# Fitting a minibinder to the strands and helix of RatA

A protein surface that mixes greasy side chains, charged groups and exposed backbone poses an awkward chemical problem. A binder has to cover the hydrocarbon without burying charges unpaired, and hydrogen-bond to the backbone without its own side chains getting in the way. Here that surface belongs to RatA, the ribosome-associated toxin of the RatAB toxin-antitoxin module from Gammaproteobacteria, and the binder is a 73-residue miniprotein.

Target sequence: MNILKRSALVPYTSRQMFELVNGIEDYPRFLPWCHSSKIISRTEEEVVAELEINWKGIHKSFTTRNRLYPYERMTIELINGPLKHMEGIWQFQPLDTHACKVLLDLEFEFAGGFIDRLFQPVFQHIANTLVDAFCKRATELYGHE

Starting binder: MREIIRTLLIVKDSSGKIDPHEFYFINPGYTLKQVIRLVKLFVKKEYANDGSAQILSLKVFYDDGTEEILRNI

No experiments stand behind these structures or binding outcomes; all are computed predictions.

At the start, the binder's second strand pairs with the target's backbone at Ser7. The binder loop that follows reaches target Pro11 and a helix bearing Asp132, Lys136 and Thr139, while the binder's first helix lies across target Leu9, Leu95 and their neighbours. Each round edits the parent, meaning the best design so far, and is judged against it.

## The loop and its flanks

Round 1 combines Glu22Ser, Tyr30Ile, Val39Gln and Lys45Tyr. The predicted effect on affinity is strongly detrimental. Binder Ile30 loses the tyrosine's contact with target Pro11, and although Tyr45 still rests on target Leu95, binder Phe42 no longer does. Ser22 keeps the backbone hydrogen bond to target Ser7, and Gln39 stays marginal. New hydrogen bonds from the loop to the target helix evidently fail to compensate, and no single edit can be blamed.

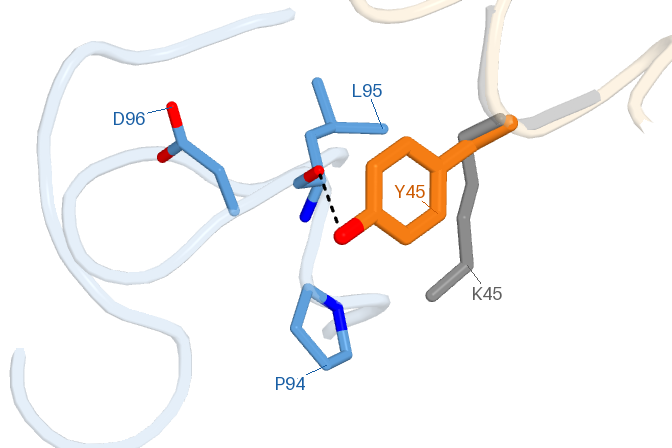
Lys45Tyr, with the old side chain in gray, the new one in orange, and target Pro94, Leu95 and Asp96 in blue. Each close-up shows one of several predicted models, with close polar atoms joined by dashes; the text goes by what most predictions agree on, which may be fewer bonds.

Round 2 makes Asn27Gly, and binding is expected to stay about level with the parent. The asparagine only grazes target Lys136, and the glycine only grazes target Thr139, so this side chain seems to contribute little here. The edit is not kept.

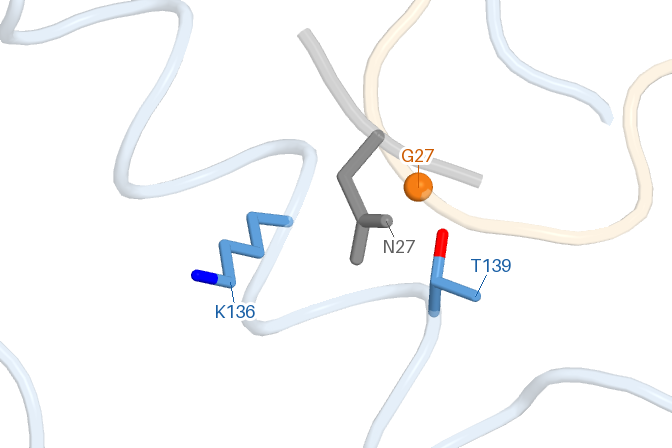
Asn27Gly beside target Lys136 and Thr139.

What Phe25Trp does in round 3 is sharply reduce predicted binding. Either ring lies against target Leu9, but with tryptophan, neighbouring binder Tyr24 loses its backbone hydrogen bond to target Ser7. The larger indole may be prying the paired strands apart.

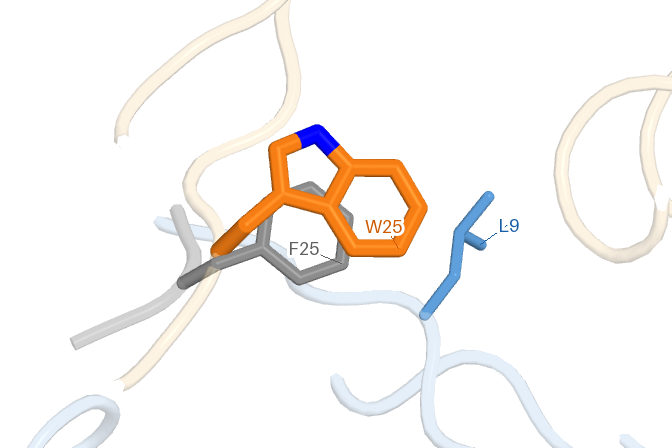
Phe25Trp beside target Leu9.

With Ile26Leu, Asn27Glu, Tyr30Met and Leu41Tyr in round 4, the binder is predicted to hold the target far less firmly. In the parent, Ile26 meets target Asp132 and Lys136, Tyr30 meets target Pro11, and Leu41 meets target Leu95 and Asp96. The variant cannot be placed reliably on the target, so there are no new contacts to explain the loss.

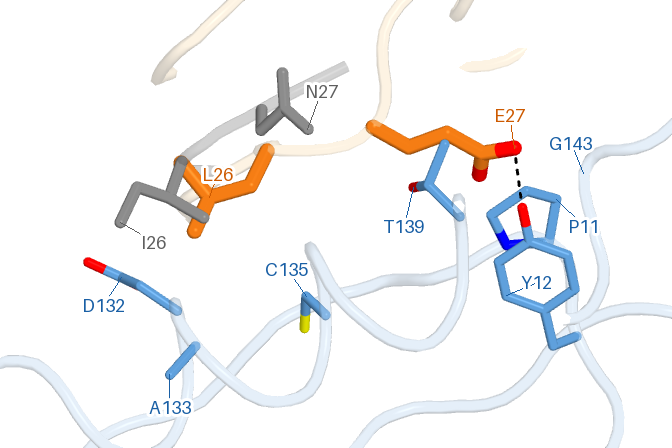
Ile26Leu and Asn27Glu, with target residues including Asp132, Cys135 and Thr139.

## The strand and the surface around target Leu9

Round 5 puts Phe23Trp in place, and the modelled binder underperforms the parent. Phenylalanine touches target Leu9 and Lys101, whereas tryptophan keeps only Leu9. Binder Tyr24 also lets go of target Arg6 and Ser7, which suggests that extra bulk disturbs the strand pairing, at a cost that a new hydrogen bond from binder Pro28 to target Thr139 does not repay.

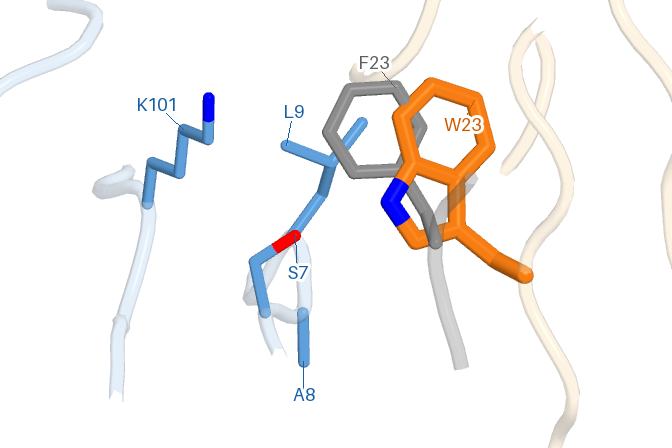
Phe23Trp with target Ser7, Ala8, Leu9 and Lys101.

According to the structural model, Phe23Leu in round 6 decreases binding. Leucine also keeps target Leu9 and loses Lys101. The backbone hydrogen bond of binder Tyr24 moves from target Ser7 to Leu9, and binder Leu38 comes off that leucine. The strand appears to slip when a branched side chain replaces the flat ring.

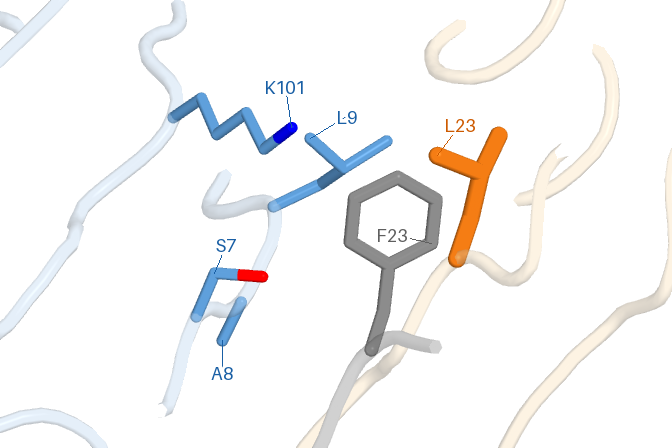
Phe23Leu with target Ser7, Ala8, Leu9 and Lys101.

Round 7 tries Tyr30Leu, with essentially no effect on affinity expected. Leucine sits against target Pro11 as tyrosine does, so a nonpolar contact seems sufficient, without the aromatic ring or hydroxyl. The parent keeps its tyrosine.

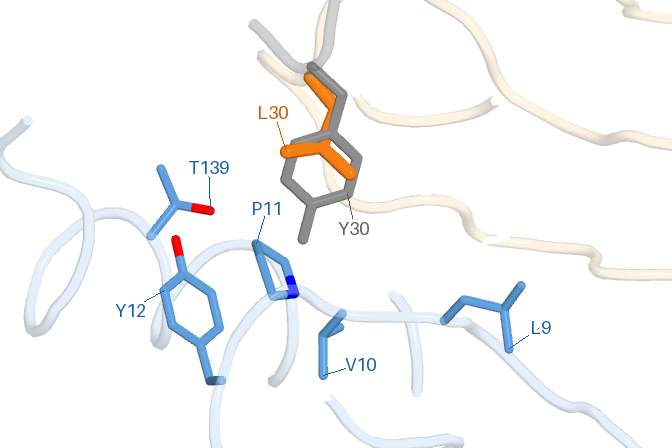
Tyr30Leu with target Leu9, Val10, Pro11, Tyr12 and Thr139.

Once Phe23Ser, Ile26His, Asn27Glu and Lys45Met are made in round 8, binding is expected to fall far below the parent's. No trustworthy bound arrangement emerges. Serine removes the ring that covers target Leu9, and glutamate could bring negative charge near target Asp132, but both explanations are conjecture.

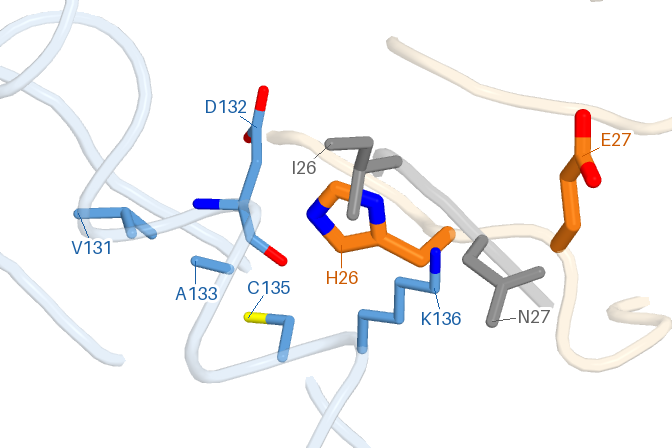
Ile26His and Asn27Glu, with target residues including Asp132, Cys135 and Lys136.

In round 9, what Phe23Thr does is lower predicted binding. Threonine contacts target Ala8 instead of Leu9 and Lys101, and binder Ile26 loses target Lys136. With larger, aliphatic and small polar replacements all falling short, the site seems to suit the size and shape of a phenyl ring.

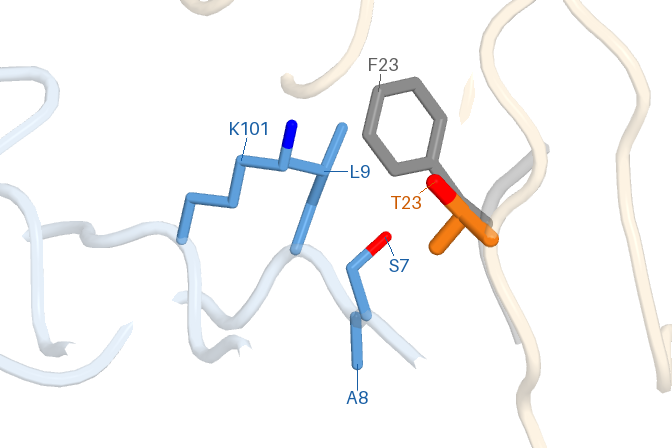
Phe23Thr with target Ser7, Ala8, Leu9 and Lys101.

With round 10's Glu22Ser, Ile26His, Tyr30Phe and Leu38Asp, the binder's computed hold on the target is much weaker. Its position becomes too uncertain to read contacts from. In the parent, Leu38 covers target Leu9, Val10 and Pro11, and burying a carboxylate there should be costly, though the other edits may share the blame. The starting design remains the parent.

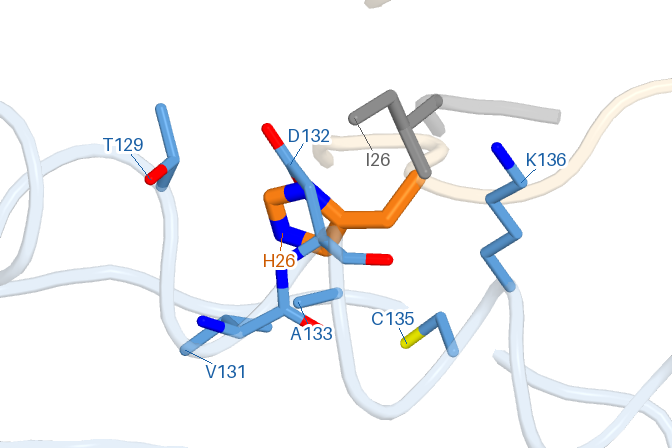
Ile26His, with the variant laid onto the parent's pose, near target residues including Asp132, Cys135 and Lys136.

## The loop facing the target helix

With Phe25Ser in place in round 11, the binder is predicted to outperform the parent. Serine gives up the ring's contact with target Leu9 and only brushes target Asp132. Binder Ile26 loses target Lys136, while binder Asn27 gains a hydrogen bond to target Thr139. A small residue may let the loop settle more comfortably, which would also fit the result with tryptophan. This variant becomes the parent.

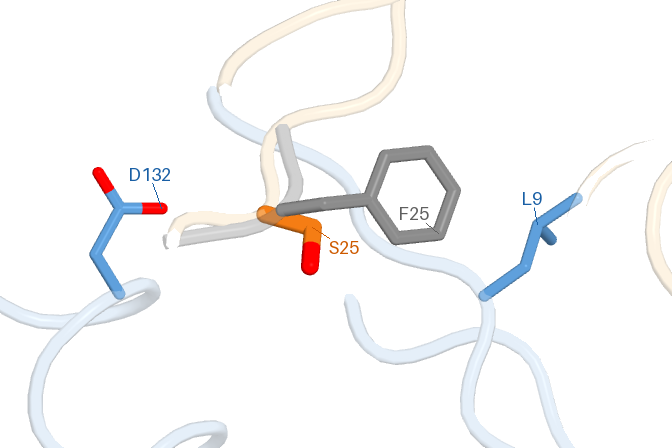
Phe25Ser with target Leu9 and Asp132.

Round 12 makes Ser25His, which according to the model decreases binding. Both residues merely skim target Asp132, so the contacts do not explain the difference. The result does fit a preference for a small side chain here, and serine stays.

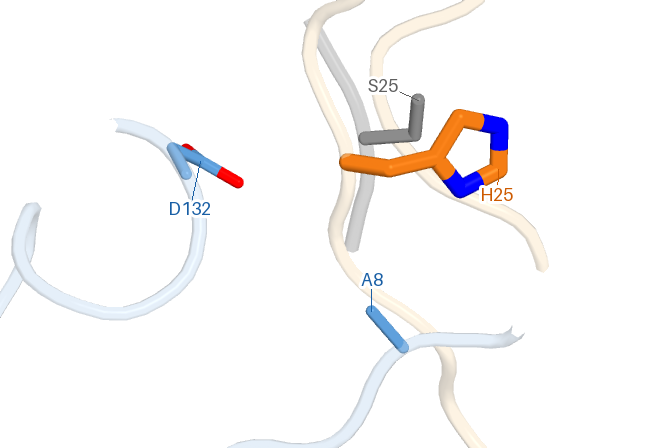
Ser25His with target Ala8 and Asp132.

Round 13 brings Phe23Tyr, Ile26Phe, Asn27Arg and Leu41Phe, and the predicted effect on affinity is severely detrimental. In this parent, Phe23 lies along target Ser7, Ala8 and Leu9, Ile26 and Asn27 meet the target helix, and Leu41 meets target Leu95 and Asp96. The variant has no dependable binding geometry. Every edit adds bulk, so crowding is plausible but unconfirmed.

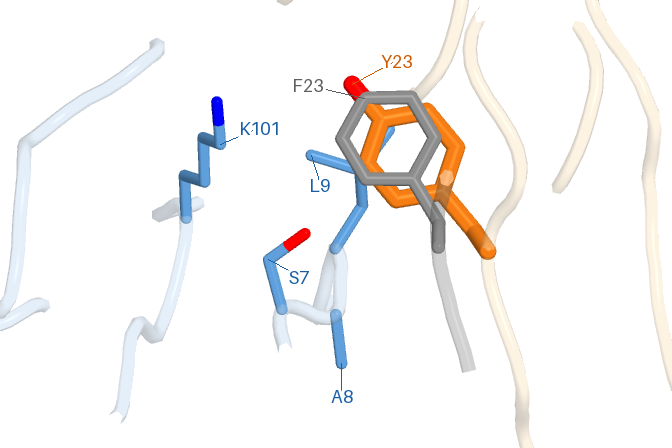
Phe23Tyr with target Ser7, Ala8, Leu9 and Lys101.

Once Glu3Lys, Ile26Lys, Asn27Gly and Tyr30Leu are combined in round 14, binding is expected to increase relative to the parent. Gly27 loses the asparagine's hydrogen bond to target Thr139, but binder Pro28 now bonds to that threonine through its backbone and nestles against target Cys135. Leu30 keeps target Pro11, Lys26 has only a glancing contact with target Asp132, and Lys3 has no lasting contact.

Glycine's flexibility may help seat the proline, and the added positive charge may suit nearby acidic groups. Still, Asn27Gly and Tyr30Leu are each neutral alone in the starting design, and neither lysine is tested separately, so the credit belongs to the set. All four edits carry forward.

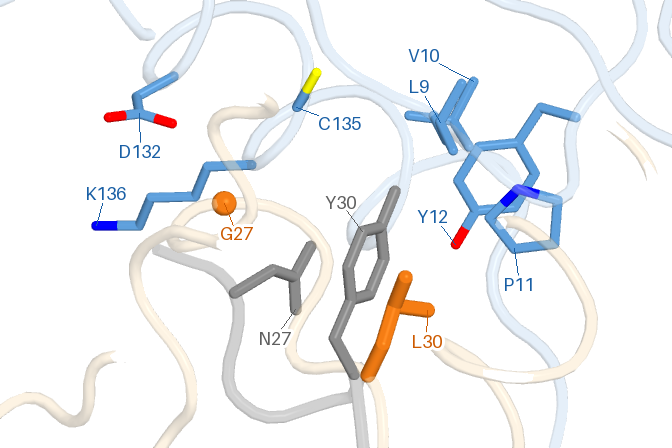
Asn27Gly and Tyr30Leu, with target residues including Pro11, Asp132, Cys135 and Lys136.

## The binder's helix

What Gly27Asp, Leu41His, Phe42Asn and Lys45Arg do together in round 15 is greatly reduce predicted binding. Polar contacts appear: binder Asn42 and Glu46 engage target Lys101, Arg45 bonds to the backbone of target Pro94, and Asp27 leans on target Lys136. Meanwhile, binder position 42 loses target Leu9, Leu38 loses target Val10 and Pro11, and Pro28 loses its bond to target Thr139. Polar pairings compete with water and probably cannot repay the lost hydrophobic burial.

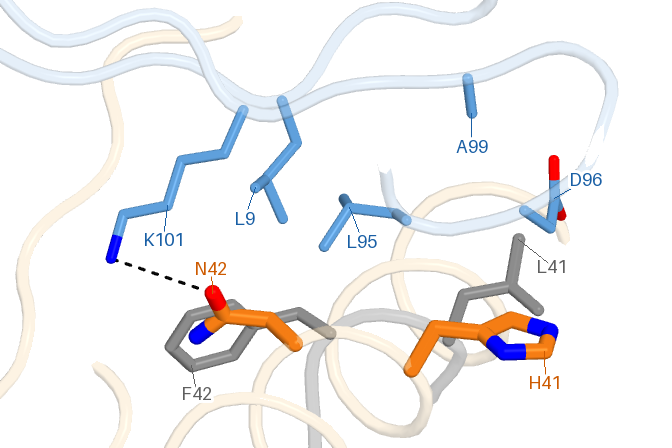
Phe42Asn and Leu41His with target Leu9, Leu95, Asp96, Ala99 and Lys101.

With Arg37Lys in round 16, the binder is predicted to hold the target about as firmly as before. Arginine scarcely reaches target Asp96, and lysine keeps the charge without any persistent contact, so little seems at stake. The parent is unchanged.

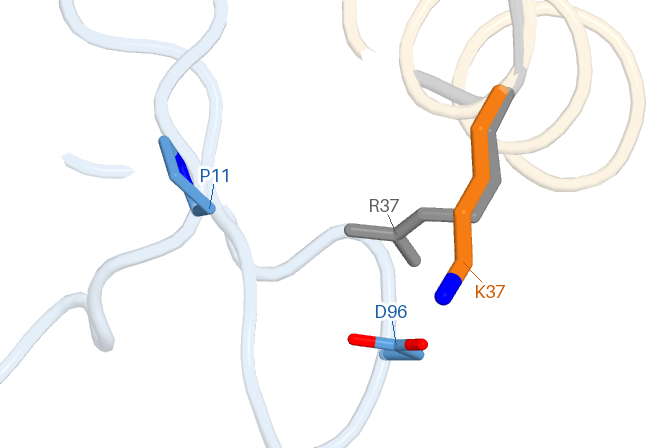
Arg37Lys with target Pro11 and Asp96.

## The whole interface

The best design is the one from round 14, carrying Glu3Lys, Phe25Ser, Ile26Lys, Asn27Gly and Tyr30Leu. It is predicted to bind far better than the start, and its interface is modelled with confidence.

Final binder: MRKIIRTLLIVKDSSGKIDPHEFYSKGPGLTLKQVIRLVKLFVKKEYANDGSAQILSLKVFYDDGTEEILRNI

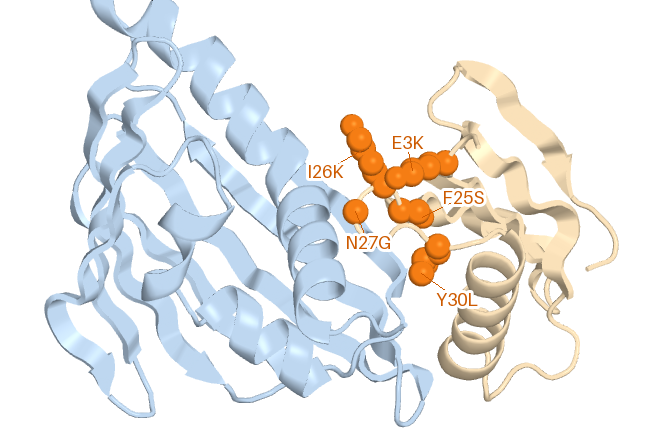
The final complex, with the target in pale blue, the binder in pale orange, and side chains that differ from the start as orange spheres.

The predictions favor a binder that surrounds target Leu9 with nonpolar side chains while keeping the strands paired. On the binder's strand, that means phenylalanine at 23, next to a Tyr24 that hydrogen-bonds to target Arg6 and the backbone of Ser7. On its helix, Leu38 covers target Leu9 through Pro11, Leu41 meets target Asp96, and Phe42 spans target Leu9, Leu95 and Lys101, although these three positions are only ever edited alongside others.

In the binder's loop, the predictions favor a small residue such as serine at 25, Pro28 seated against target Cys135 and Thr139, and leucine or tyrosine at 30 to cover target Pro11. They argue against bulky rings at 25, against replacing Phe23 and, more tentatively, against trading the helix's hydrophobic face for polar or charged groups, even when that trade brings new hydrogen bonds.